# Mutating a nanobody against PTS sugar transporter subunit IIA

The target was PTS sugar transporter subunit IIA from Erysipelotrichales.

Target sequence: MFSLFSKETVLYAPVNGKIIRIEDVPDQVFASKMMGEGVGFVNDGNEIYAPCDAKVIMVPSSKHAIGLKTKKGIELLIHIGLDTVNLNGEGFQVHVKENDSVKRGQLLISYDKHLMEKKKINLITPLVITNSSEYIIEKLVEESQIGINDKVLIVK

Starting nanobody, numbered sequentially along the chain: DVQLVESGGGLVQAGGSLGLSCAASGTEFSFNVMGWYRQAPGKQREMVATSNNKGRTNYADSAKGRFTISRDNAKNTVYLQMNSLKPEDTAVYYCNYTEAPPFIPLGRYWGQGTQVTVSS

Computed backbone of the complex, before any changes:
Amino acid sequence: MFSLFSKETVLYAPVNGKIIRIEDVPDQVFASKMMGEGVGFVNDGNEIYAPCDAKVIMVPSSKHAIGLKTKKGIELLIHIGLDTVNLNGEGFQVHVKENDSVKRGQLLISYDKHLMEKKKINLITPLVITNSSEYIIEKLVEESQIGINDKVLIVK
Amino acid sequence: DVQLVESGGGLVQAGGSLGLSCAASGTEFSFNVMGWYRQAPGKQREMVATSNNKGRTNYADSAKGRFTISRDNAKNTVYLQMNSLKPEDTAVYYCNYTEAPPFIPLGRYWGQGTQVTVSS
């Protein structure tokens, strides 16, 4: 039975790598969901891709994160590594700008993974829905290997 | 820069109570996360309790039922009421402030710490 008026938003993995529970991110602000419901990622690569069609609503000057908003008003944060604001943009390259429309799977940010590893940066990457209290979040996968064509969350 | 002023530490007998406070100044961000972490000698710093300015709280298992975090959002101040204190609660307690406008963390700030010592 189809419902033309009940549309779910599917979020795909923004990395090729491993998905982990948000509770297992070693940063209590993320792990305790102070920034919203979500998941964490261990990126096997050095690139961050759009998890859905969205508008870019914020790229901080430190380039360590990106805020996205869907047409339905779902607000997303992808945060690259932990405490990476302190790099002041070093090692990050942003391929989009604020107010751009992006397509699912589009490259958003790349970074110098060797530099980050040399500096001993924890590169675990949360994806959170910052207005998650307005939605029902269904997690489609648990701790497993994933790629950017894998569905990981449904937002209802 | 955000500055944090912590107070309320001290020496207390086991079973007793102590209240901590931490005020953040130098910021007017609309969203933030504040909380308390502690570090005992020879141990890693651990979360005790956190609160965002929209009413969400979180507690470590060791603190649940004994400790209460609360806030005065107008003053960017967080409080930790610690009851039924145990010698294991002996630690330096650190206030943390995370700026997050609009939901993107821009900085994290730590207080100097306040010693809490629980005698048996």

All structures and outcomes here are computed predictions, and none was measured in an experiment.

## Round 1: F103G

F103G, in the nanobody's CDR3, ranked far worse than the starting sequence. F103 had only grazed target L77, yet with glycine the binder could not be placed reliably. So light a contact does not explain the drop, and the starting sequence remained the parent.

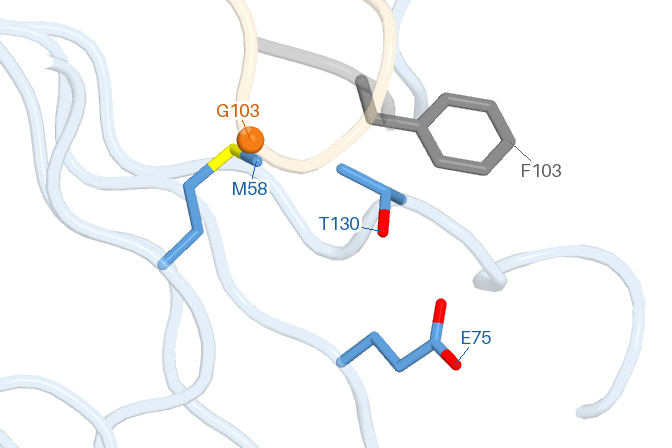
F103G laid onto the earlier pose near target M58, E75 and T130, with the old side chain gray, the new one orange and target residues blue. In every panel, a dashed line is a polar contact in that particular model; the text goes by what most predictions agree on, which may be fewer bonds.

## Round 2: N53W

Predicted binding improved with N53W in CDR2. The asparagine had made no lasting contact, whereas tryptophan brushed target M34 and M35. A broad aromatic ring suits methionine's flexible, nonpolar side chain, which may explain the gain. Although the backbone of binder P105 lost its hydrogen bond to target H64, this variant became the parent sequence.

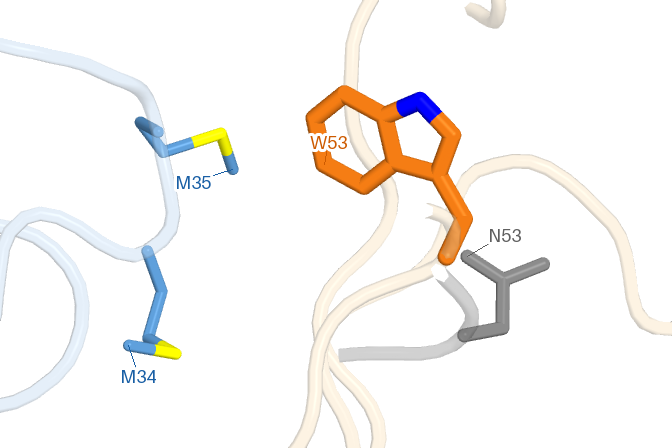
N53W beside target M34 and M35.

## Round 3: P105V

The CDR3 mutation P105V ranked worse and was dropped. Proline had rested against target V85. Valine gave that up for a backbone hydrogen bond to target H64, while binder L106 picked up target F30. Proline's ring restricts the backbone, so its hold on the loop may have mattered more than these additions.

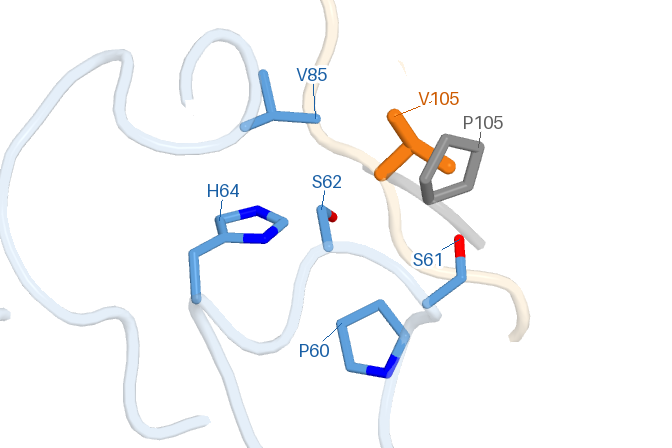
P105V with target P60, S61, S62, H64 and V85.

## Round 4: L106G

L106G greatly reduced predicted binding. This CDR3 leucine had lain against target M58 and H64, and without it no dependable complex emerged. Glycine probably left that surface uncovered and loosened the loop, so leucine stayed.

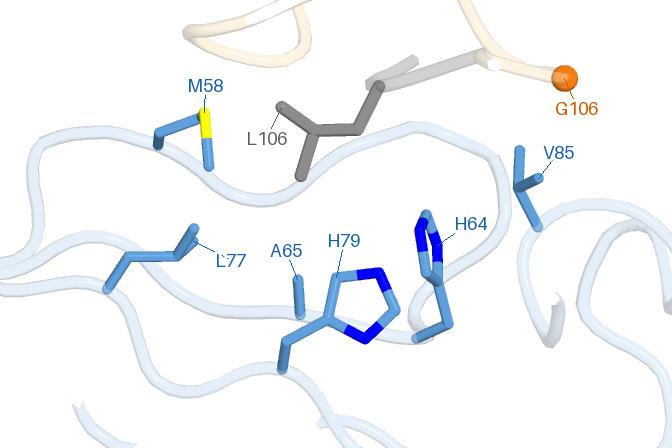
L106G laid onto the earlier pose, with target M58, H64, A65, L77, H79 and V85.

## Round 5: P101I

With P101I, also in CDR3, the design ranked far worse. Proline had sat against target M35 and L77, while the isoleucine variant had no trustworthy pose. Both residues are nonpolar, suggesting that the position needed proline's compact shape or rigidity.

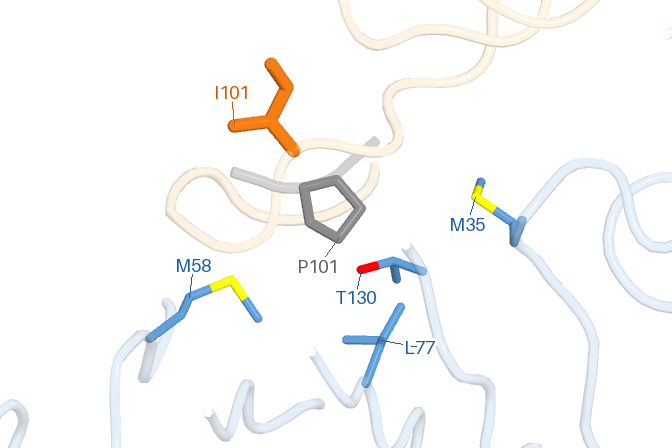
P101I near target M35, M58, L77 and T130.

## Round 6: W53K

W53K ranked below the parent sequence. Lysine lost tryptophan's light touch on target M34 and M35. Binder P105 gained contacts with target M58 and P60 and recovered its bond to H64, but binder I104 left target M58 and binder R108 left target V29. Like the original asparagine, a polar side chain seemed to offer the methionines little, and W53 was kept.

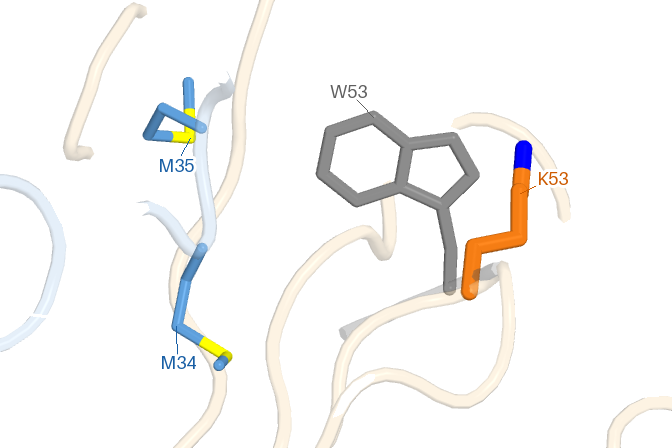
W53K beside target M34 and M35.

## Round 7: L106R

Predicted binding fell sharply with L106R. Leucine's contacts with target M58 and H64 gave way to an uncertain placement of the binder. Since both glycine and a long, charged side chain had fared badly, the site appeared to favor moderate hydrophobic bulk.

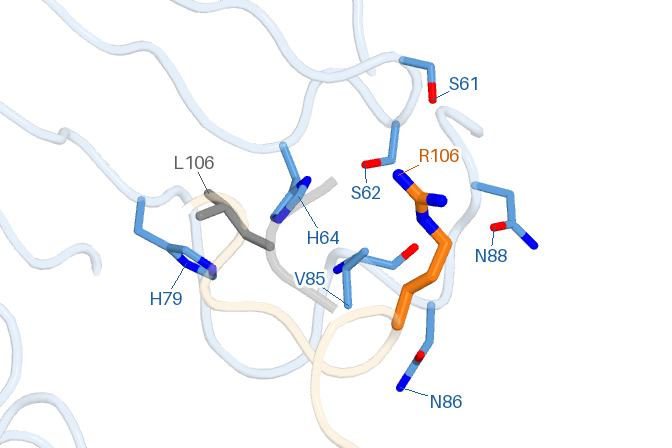
L106R laid onto the earlier pose, with target S61, S62, H64, H79, V85, N86 and N88.

## Round 8: S30K/K54R

The pair S30K/K54R ranked better and became the new parent sequence. Position 30, in CDR1, had no persistent target contact before or after. In CDR2, K54 had skimmed target T130, N131 and S133, and arginine extended that light contact to E134. Its broad, positively charged tip suits a polar patch with an acidic neighbor, but neither mutation was tested alone, so the credit cannot be divided.

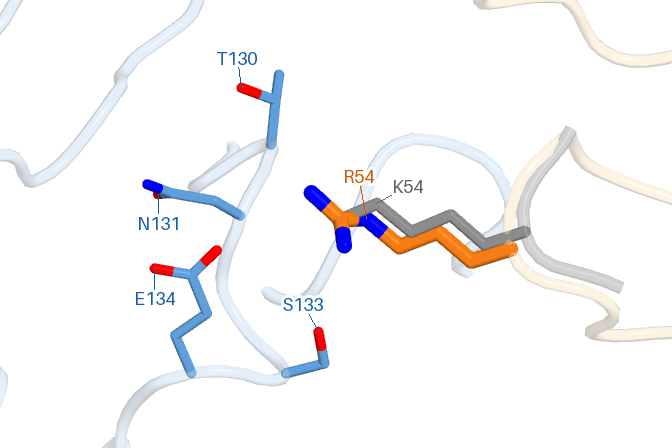
K54R with target T130, N131, S133 and E134.

## Round 9: G107Y

G107Y in CDR3 reduced predicted binding. Tyrosine settled against target V85, which glycine had only brushed, but binder P101 lost target M58. The ring may have shifted the loop, gaining one contact at the expense of another. The mutation was not kept.

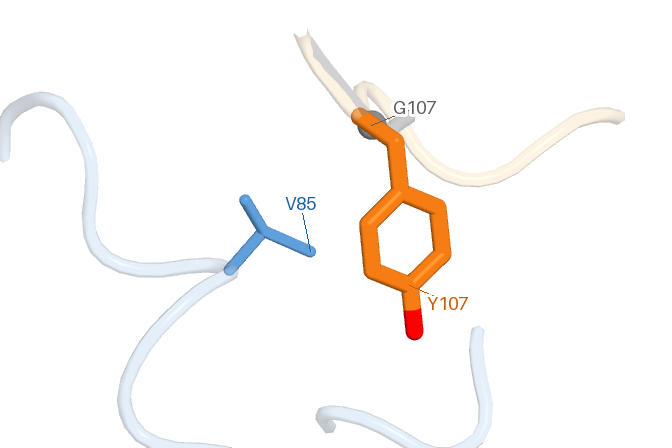
G107Y beside target V85.

## Round 10: E99Q/P105V

Together, the CDR3 mutations E99Q/P105V ranked far worse. Position 99 grazed target M35 either way. V105 traded proline's contact with target V85 for M58, A65, L77 and H79, plus a backbone hydrogen bond to H64, while binder T50 lost target M34. This richer set of contacts does not explain the outcome. P105V had already hurt in an earlier parent, but the share due to E99Q is unknown.

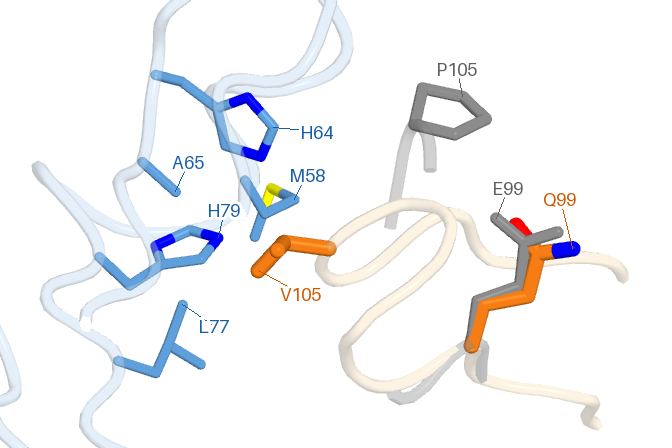
E99Q/P105V with the old binder laid onto the new pose, near target M58, H64, A65, L77 and H79.

## Round 11: S51L

The CDR2 mutation S51L left the design ranking worse. Leucine, like serine, made only glancing contact with target M34. Binder N58 gained M34, but binder R56 lost its hydrogen bond to the target S32 backbone, and binder P101 lost target M58. The extra bulk probably disturbed its neighbors, and serine stayed.

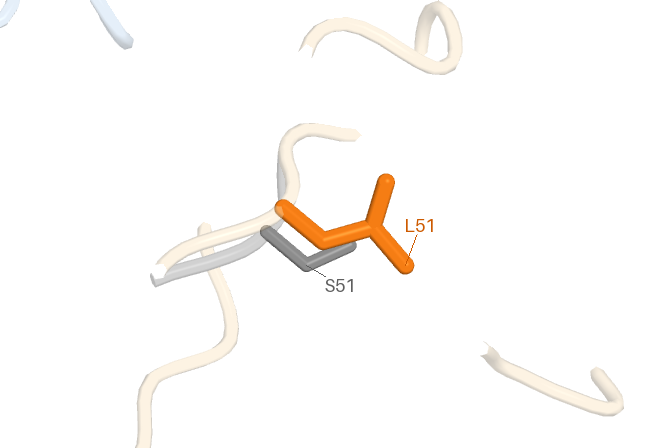
S51L, with no target residue close enough to be drawn.

## Round 12: P101M

Predicted binding was much reduced by P101M. Proline had contacted target M58 and L77. Methionine kept L77 but reached I57 and G67 instead of M58, and binder R56 lost its bond to target S32. As with isoleucine, hydrophobicity alone seemed a poor substitute for the proline ring.

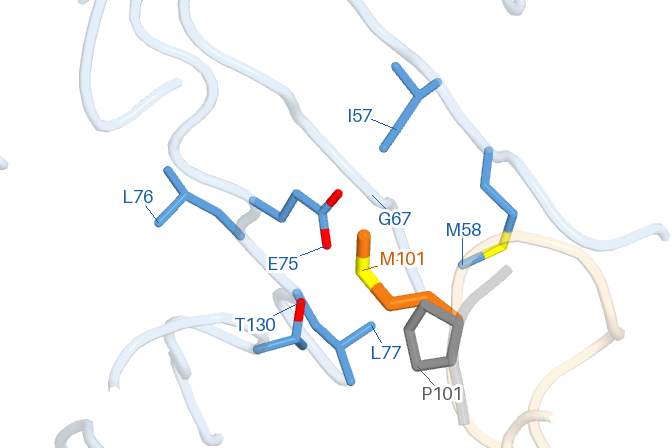
P101M among target I57, M58, G67, E75, L76, L77 and T130.

## Round 13: F103G

F103G, now on a parent carrying S30K/N53W/K54R, ranked better and was carried forward. Neither residue at 103 held a contact with the target. Binder P105 gained target A65, while binder T50 lost target M34, so glycine may have helped indirectly by letting CDR3 settle differently. The same mutation had ranked far worse in round 1, showing how much an outcome can depend on the surrounding sequence.

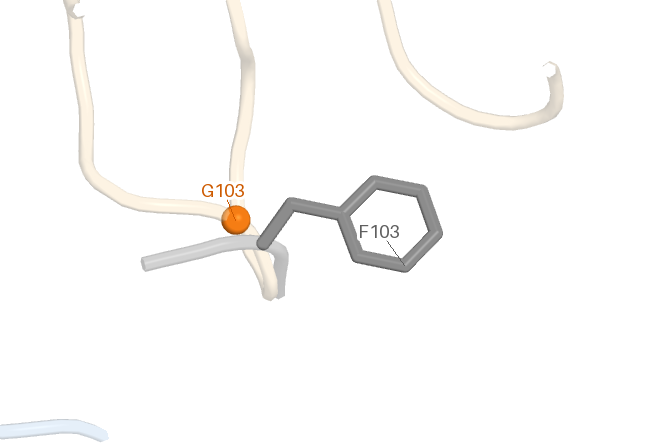
F103G, with no target residue near enough to be drawn.

## Round 14: R56K/P101V

R56K/P101V ranked far below the parent sequence. In CDR2, R56 had hydrogen-bonded to the target S32 backbone and lain along K33 and M34, while P101 had contacted target M58 and L77. The double mutant yielded no reliable pose. Lysine keeps the charge but lacks arginine's flat hydrogen-bonding group, and valine lacks proline's ring, so either could have contributed.

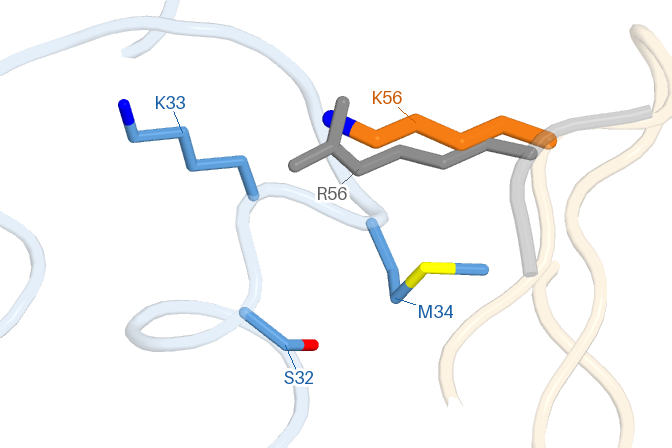
R56K beside target S32, K33 and M34.

## Round 15: V33I/P105V

Predicted binding dropped steeply with V33I/P105V. V33, in CDR1, had nestled against target V29 and M34. P105 had covered target M58, P60, A65 and L77, with its backbone bonded to H64. After the swaps the binding mode was uncertain. Isoleucine may have crowded its site, but every variant with P105V had ranked worse, so V33I could not be judged separately.

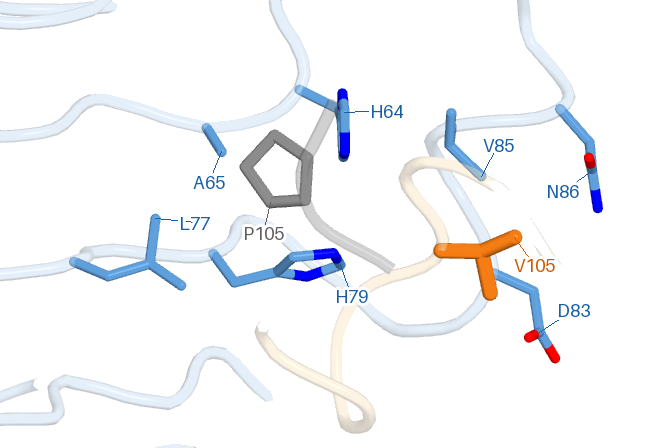
P105V laid onto the earlier pose, with target H64, A65, L77, H79, D83, V85 and N86.

## Round 16: P101V

P101V on its own ranked far worse. Where proline had met target M58 and L77, valine left the complex without a credible pose. This mutation was therefore enough to account for a drop like that in round 14, leaving the effect of R56K unresolved.

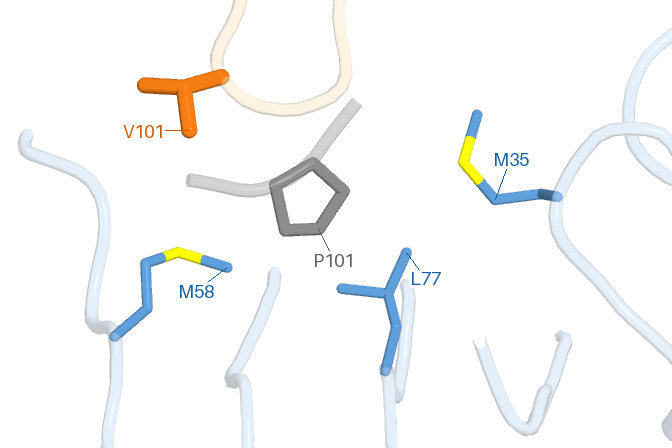
P101V laid onto the earlier pose, with target M35, M58 and L77.

## The final design: S30K/N53W/K54R/F103G

The best design came from round 13. It ranked far better than the start and had a confidently predicted interface.

Final sequence: DVQLVESGGGLVQAGGSLGLSCAASGTEFKFNVMGWYRQAPGKQREMVATSNWRGRTNYADSAKGRFTISRDNAKNTVYLQMNSLKPEDTAVYYCNYTEAPPGIPLGRYWGQGTQVTVSS

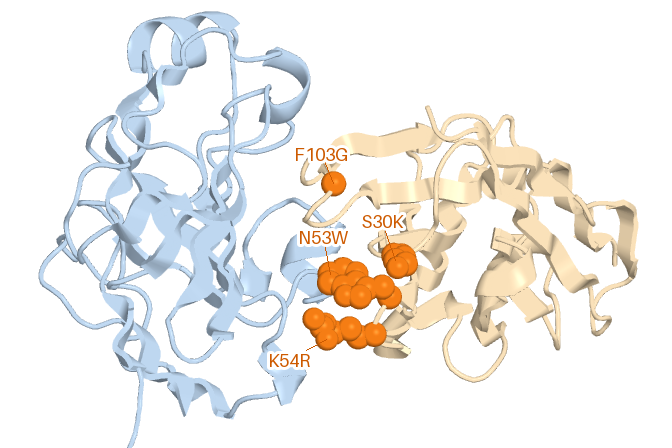
The final complex, with the target pale blue, the binder pale orange and the side chains that differ from the start as orange spheres.

## What this target wants from a binder

The predictions favor a CDR3 with rigid, nonpolar residues in specific places. Binder P101 met target M58 and L77, P105 covered target M58, P60, A65 and L77 while bonding to H64, and L106 lay against target V29, F30 and H79.

They also favor nonpolar cover around the target's methionines: binder W53 and A100 on M35, and V33 on M34 and V29. Polar contacts completed the modelled interface. Binder N52, R54 and R56 hydrogen-bonded to the target backbone at M34, T130 and S32, respectively, and R108 formed salt bridges with target D27 and D83. Of these polar residues, none was tested by a single mutation.

On these predictions, it is best to avoid replacing either interface proline, putting glycine or arginine at 106, putting lysine at 53, or adding bulk at 51 or 107. Glycine at 103 was favored only once the other retained mutations were in place.